A nanobody against an Allobacillus SPOR domain-containing protein

Our starting design is a nanobody of 122 residues, with its CDR3 loop lying along a strand and a neighbouring helix of the target, a SPOR domain-containing protein from Allobacillus.

Target sequence: MIWVKAQDQDSLLQVNQLLIKGKKIEGIIQWHPLQKWSEIVGKYDSEERAQAVLDDIFRVVEESNGHFVTYTMPEQ

Starting nanobody: QVQLQESGGGLVQAGDSLRLSCTTSGSTGVFIAMGWFRQAPGEEREFGASIRSDGSTKYADSVKGRFTISRDNAKNTVYLQMNSLKAEDTAVYYCAALLRLSPDSTEYGLYWGQGTQVTVSS

Predicted complex (target, then binder):
């Protein structure tokens, strides 16, 4: 599980999946089998930039040595 | 829809070995990176090990030399071989994967599994 702070919002979302949709990143929030939803957590200038953000999330988690709690989505 | 399924957890004694498996199901495409992370009760999630598509691996200092990550491309499966287990290895172990969803898709995703419990008793 990872906590994500979406762009331009003060919301923290616990997401199970992060998916690129064009130039956007969608966070999949799994609540219950009967109640599922997602949120756009970031919008970027290119699909390549959105891919780089996902790569960075994985890298930050690799480097976190037990202290990583929240990833803040880059504004650009 | 891609799902990650961890298996191989259980209750073992200190000094024992376990092999965890993480299999991707659904439409899977190009593997970029996969890893194992763990969370002990009351603690934050800790990096364990990762493997990237070029075959490079990374290990946390706490498991280096005891754990080995490997991948079987034919089965879409990543393994964590855990040897010389200690009580402090007790945790829920999560698989994570960075995947391009299919060759024909622009979708690129970061996924986490549900976790498998490993309990090491002394």
């Amino acid at each position: 599980m990872i906590w994500v702070k979406a762009q331009d919002q003060d919301s923290l979302l616990q997401v199970n999946q992060l998916l690129i949709k064009g130039k956007k990143i969608e966070g999949i929030i799994q609540w219950h089998p009967l109640q599922k939803w997602s949120e756009i957590v970031g919008k970027y200038d290119s699909e390549e930039r959105a891919q780089a953000v996902l790569d960075d999330i994985f890298r930050v988690v690799e480097e976190s040595n037990g202290h990583f709690v929240t990833y803040t989505m880059p504004e650009q | 829809q891609v799902q990650l399924q961890e298996s191989g957890g259980g209750l073992v004694q200190a000094g024992d070995s376990l092999r965890l498996s993480c299999t991707t199901s659904g439409s899977t495409g190009v593997f970029i990176a996969m890893g194992w992370f763990r969370q002990a009760p009351g603690e934050e999630r800790e990096f364990g090990a990762s493997i990237r598509s070029d075959g490079s691996t990374k290990y946390a200092d706490s498991v280096k030399g005891r754990f080995t990550i490997s991948r079987d491309n034919a089965k879409n499966t990543v393994y964590l071989q855990m040897n010389s287990l200690k009580a402090e290895d007790t945790a829920v172990y999560y698989c994570a994967a960075l995947l391009r969803l299919s060759p024909d898709s622009t979708e690129y995703g970061l996924y986490w599994g549900q976790g498998t419990q490993v309990t090491v008793s002394s």

Numbering runs sequentially along each chain, and mutations are always in the nanobody. In CDR3, Y108 and L110 form backbone hydrogen bonds with the target's strand residues I20 and L18, while L98 rests on the target helix at L54, D55 and F58. From CDR2, S50, R52 and K58 converge on target E62. Every structure and binding outcome here is a prediction, with no affinity measurement behind it. Each design is compared with the current lead, initially this starting sequence.

We begin with E107N and G109L, and the modelled interaction gets much weaker. Position 107 only grazes the target before and after, while leucine fills out 109 and meets target Q17 and L19. Y111 loses its hold on target L19, so the leucine may be crowding its neighbour.

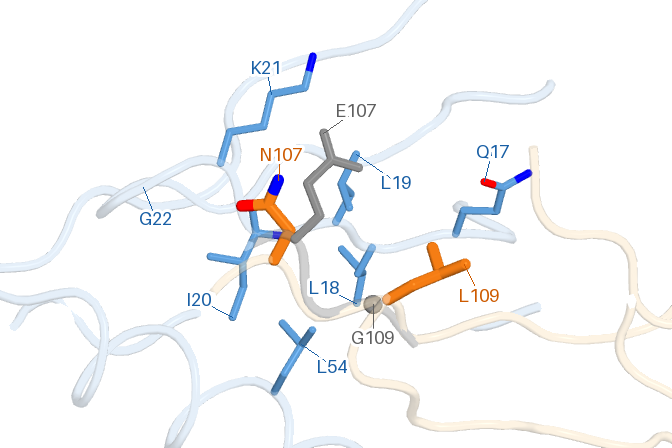
E107N and G109L near target Q17 to G22, with old side chains gray, new ones orange and target residues blue. Throughout, dashed lines are the polar contacts of just the one model drawn; the discussion ignores those that don't recur across predictions.

L98K makes the nanobody far less likely to bind, by the model. Leucine lay against target L54, D55 and F58, whereas the lysine variant cannot be placed with confidence. A charge is probably unwelcome on this largely hydrophobic patch, even with an aspartate nearby.

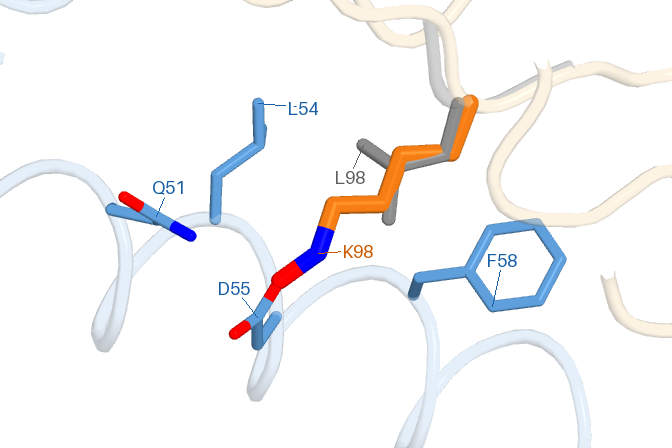
L98K with target Q51, L54, D55 and F58.

With A96M and Y111I, the modelled interaction gets stronger, and this pair becomes the current lead. Alanine hardly reached target F58, but the long, flexible methionine covers both F58 and V61. Isoleucine at 111 keeps target Q17 and lets go of L19, and R52 gains a salt bridge to target D55. Better hydrophobic filling is a plausible cause, though the two mutations share the credit.

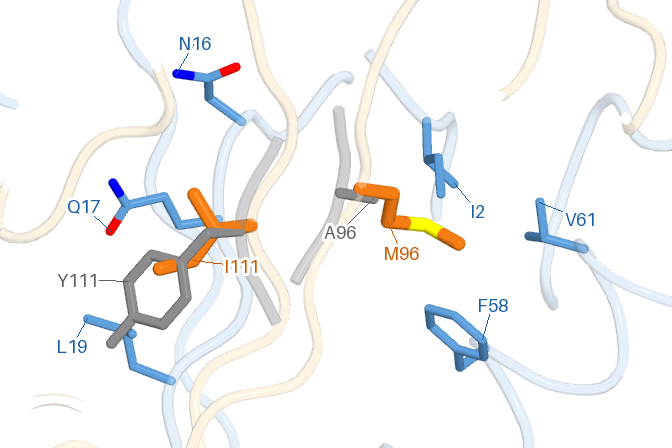
A96M and Y111I with target Q17, L19, F58 and V61.

Next come S50L and L110I, which weaken the modelled interaction sharply. Leucine at 50 still touches target F58 and E62 but cannot make serine's hydrogen bond to E62. Isoleucine at 110 keeps the backbone bond to target L18, while its side chain shifts from L18 to L54. Either the lost polar partner or the altered fit could be responsible.

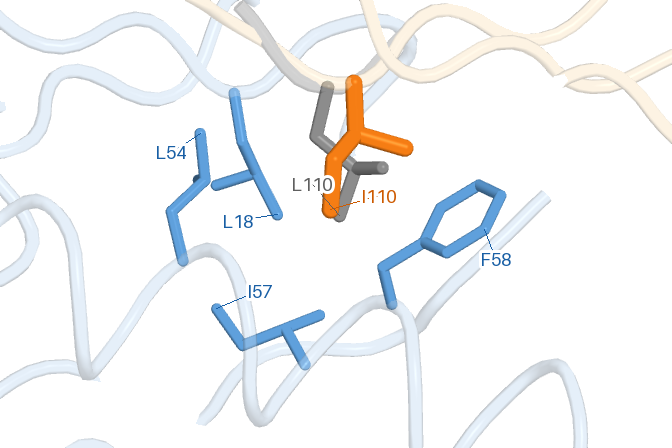
L110I among target L18, L54, I57 and F58.

S50R with Y108T is less likely to bind, by the model. Arginine turns the hydrogen bond with target E62 into a salt bridge, but R52 loses its bridge to target D55. Threonine keeps the backbone bond to target I20 and exchanges tyrosine's packing on I20 and Q51 for L54. A new charge pair is no guarantee of a gain.

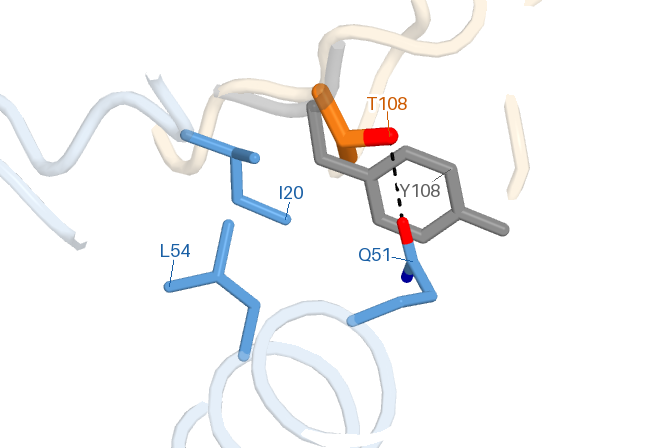
Y108T beside target I20, Q51 and L54.

Y108E on its own strengthens the modelled interaction and joins the current lead. Glutamate retains the backbone bond to target I20 and the contact with Q51, giving up the ring's packing on I20. Elsewhere, W112 reaches target V61, and R52 parts from target E62. These contacts do not readily explain the gain.

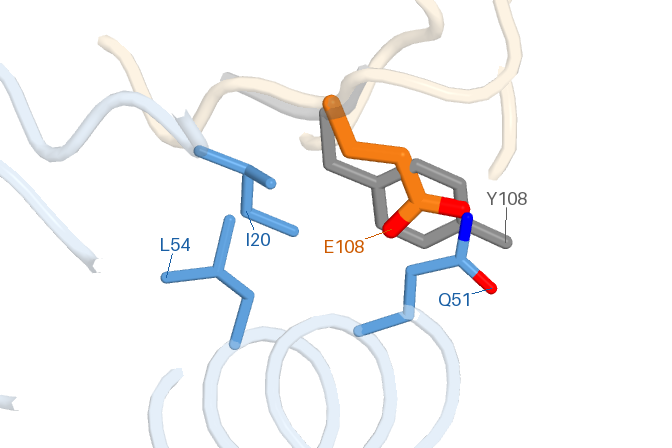
Y108E beside target I20, Q51 and L54.

Now take A33Y and L101F: the modelled interaction is much weaker. Tyrosine touches target F58 as alanine did, while phenylalanine loses leucine's contact with target L19. Framework residue F37 slides from target V61 and E62 to N65 and G66, suggesting that the added bulk displaces the nanobody.

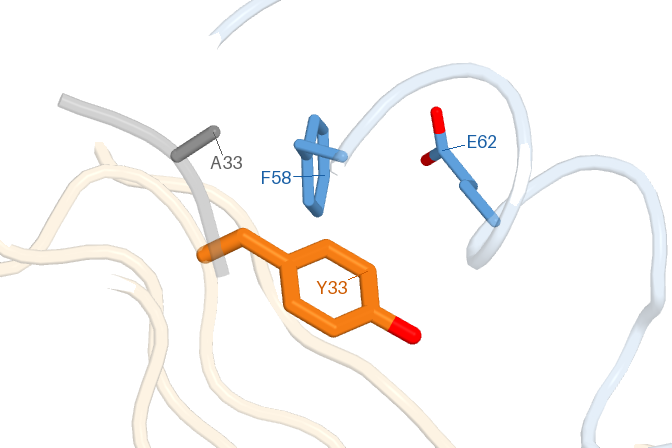
A33Y with target F58 and E62.

G35A leaves the modelled interaction essentially unchanged, and we keep glycine. The added methyl group meets target F58, which glycine scarcely reached, but S50 loses its own contact with that ring. It looks like an even trade.

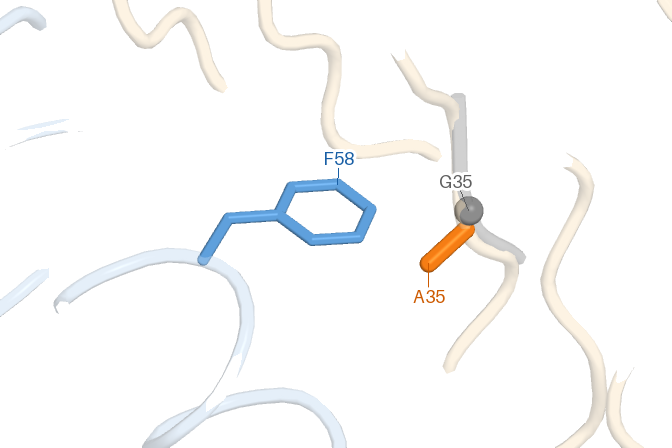
G35A next to target F58.

Pairing T106V with E107D makes binding more likely, by the model, and both enter the current lead. Valine replaces threonine's hydrogen bond to target E47 with packing, and keeps the backbone bond to target Q51. Aspartate does what glutamate was doing in the previous lead: it rests on target I20, bonds to the backbone of G22, and bonds through its own backbone to E47, despite their like charges. The contacts alone give no clear reason for the improvement.

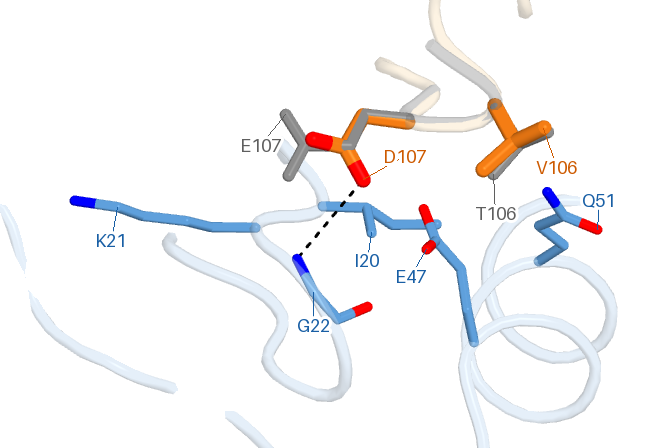
T106V and E107D with target I20, K21, G22, E47 and Q51.

When G35A is combined with D107E, the modelled interaction weakens. Alanine again takes over from S50 on target F58. Glutamate now only brushes target I20, K21 and G22, without aspartate's hydrogen bonds. Since G35A was neutral earlier, suspicion falls on 107.

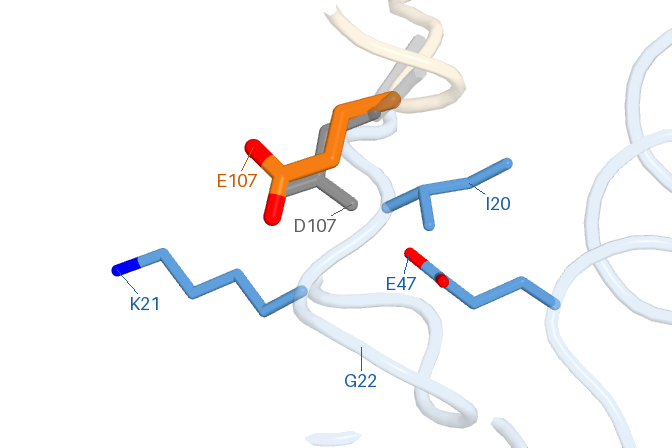
D107E with target I20, K21, G22 and E47.

Reversing position 106 alone, V106T, makes binding about as likely as before, by the model, and valine stays. Threonine recovers the hydrogen bond to target E47, and the backbone bond to target Q51 persists. Either of these similarly shaped residues seems to serve, which points to aspartate 107 as the source of the earlier gain.

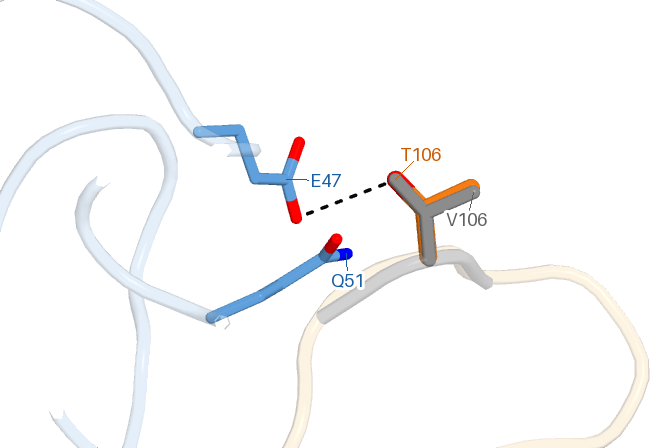
V106T beside target E47 and Q51.

G109Q and I111V give a weaker modelled interaction. Where glycine made little contact, glutamine hydrogen bonds to target Q17 and lies on L19, and valine touches Q17 as isoleucine did. However, V2 loses its bond to target Q17, L101 leaves target L19, and D107 loses its bond to target E47. The new contacts may come at the expense of existing ones.

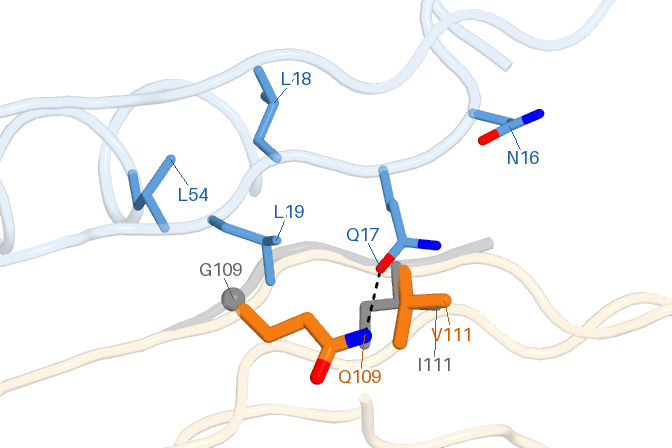
G109Q and I111V with target N16 to L19 and L54.

Two glycines become leucines in G35L and G109L, and the design is less likely to bind, by the model. Both previously made little contact. Now L35 reaches target F58, V61 and E62, and L109 reaches target Q17 and L19. Meanwhile F37 comes off target V61 and E62, and V2 loses its bond to target Q17, so these spaces may be too tight for leucine.

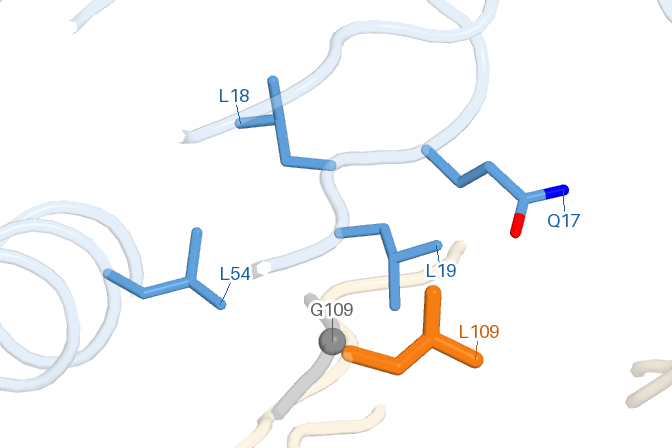
G109L with target Q17, L18, L19 and L54.

For K58R and E108H, the modelled interaction gets far weaker. Arginine keeps lysine's salt bridge to target E62 but not its packing there. Histidine preserves the backbone bond to target I20 and the Q51 contact, and adds packing on I20. D107's bond to target E47 and W112's contact with target V61 disappear. We cannot separate the two mutations' effects.

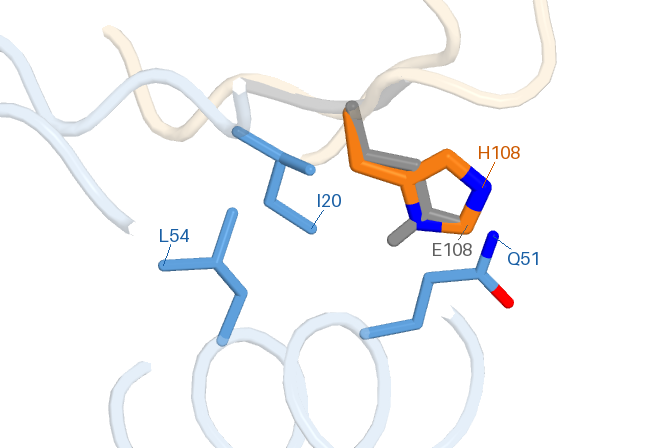
E108H beside target I20, Q51 and L54.

D107E by itself weakens the modelled interaction. The hydrogen bonds to target G22 and E47 go, along with the close packing on I20. The charge is the same, so length is the likely issue. Glutamate could make these contacts in an earlier lead, but the shorter aspartate appears to hold them more dependably.

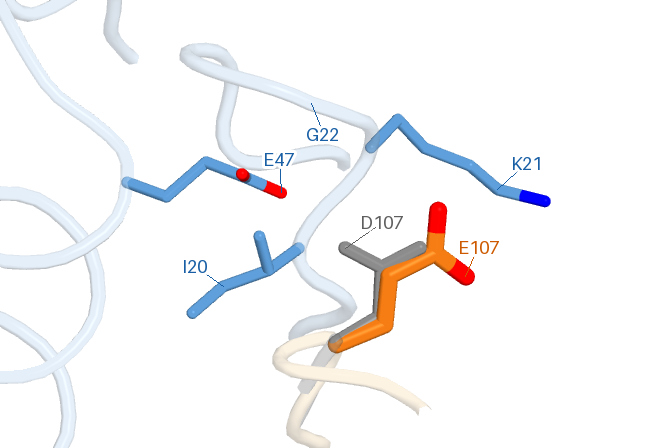
D107E with target I20, K21, G22 and E47.

E108L with G109S is much less likely to bind, by the model. Leucine keeps glutamate's contacts and adds packing on target I20. Serine, unlike glycine, hydrogen bonds to target Q17 and the backbone of L18. Yet V2 and D107 lose their respective bonds to target Q17 and E47. Every replacement of G109 has accompanied a loss, although always with a second mutation, so the loop may need glycine's small size or backbone freedom.

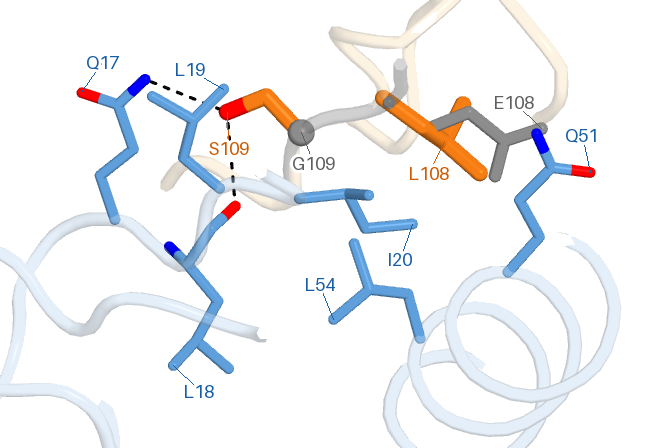
E108L and G109S with target Q17 to I20, Q51 and L54.

In CDR2, R52Q and K58R weaken the modelled interaction greatly. Neutral glutamine gives up the salt bridge to target D55 and only skims F58 and E62. Arginine at 58 keeps both the packing and the bridge to target E62. Both positions are relieved of a close like charge, target R59, but that evidently does not compensate.

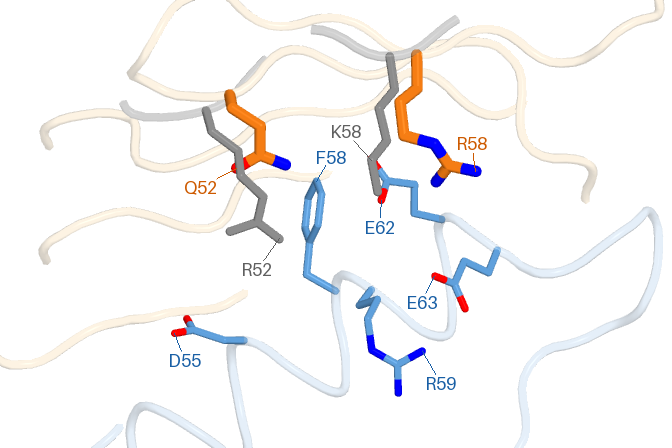
R52Q and K58R with target D55, F58, R59, E62 and E63.

K58R together with M96A makes binding far less likely, by the model. Arginine again holds target E62, while alanine abandons methionine's packing on target F58 and V61, and D107 loses its bonds to target G22 and E47. This fits a useful role for methionine, but K58R has accompanied a large loss each time and may contribute too.

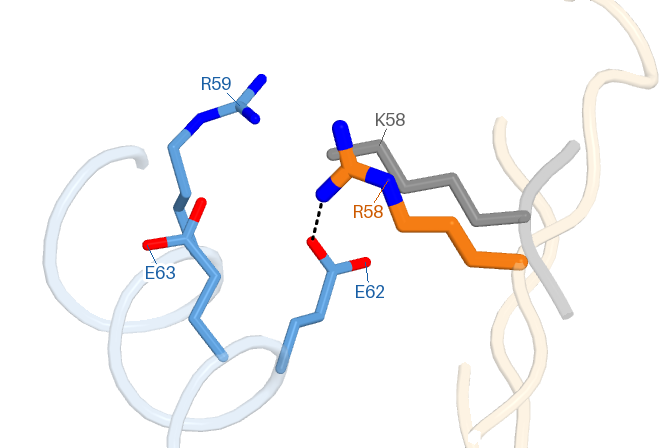
K58R with target R59, E62 and E63.

The best design overall carries A96M, T106V, E107D, Y108E and Y111I. Its modelled interaction is much stronger than that of the starting nanobody, and its interface is predicted with confidence.

Final nanobody: QVQLQESGGGLVQAGDSLRLSCTTSGSTGVFIAMGWFRQAPGEEREFGASIRSDGSTKYADSVKGRFTISRDNAKNTVYLQMNSLKAEDTAVYYCMALLRLSPDSVDEGLIWGQGTQVTVSS

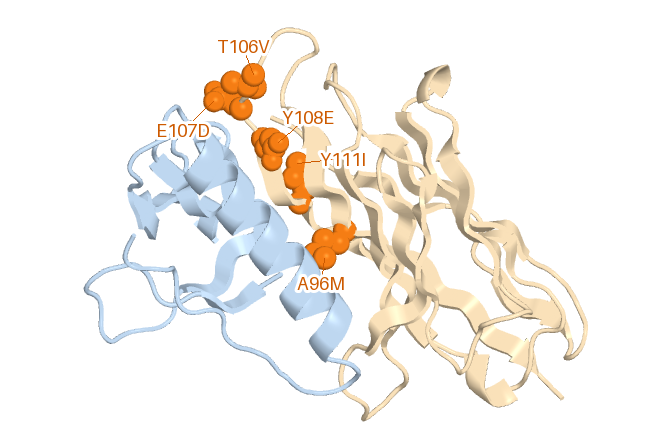
The final complex, with the target pale blue, the nanobody pale orange and the mutated side chains as orange spheres.

So what does this target want? The predictions favor hydrophobic cover for its L54, I57, F58 and V61, supplied by the nanobody's M96, L98 and L110, and they argue against lysine at 98. They favor backbone pairing with target L18 and I20, through nanobody positions 110 and 108, with glutamate preferred over tyrosine at 108. Position 107 does best with a short aspartate reaching the backbone of target G22, while 106 accepts valine or threonine.

Where mutations came only in pairs, the advice is more tentative. The predictions favor keeping S50, R52 and K58 as polar partners for the target's acidic D55 and E62, L101 against target L19, and I111 against target Q17. They lean toward glycine at 109 and small residues at 33 and 35. Avoid adding bulk simply to make contacts, since in these models a new contact often comes with the loss of an established one.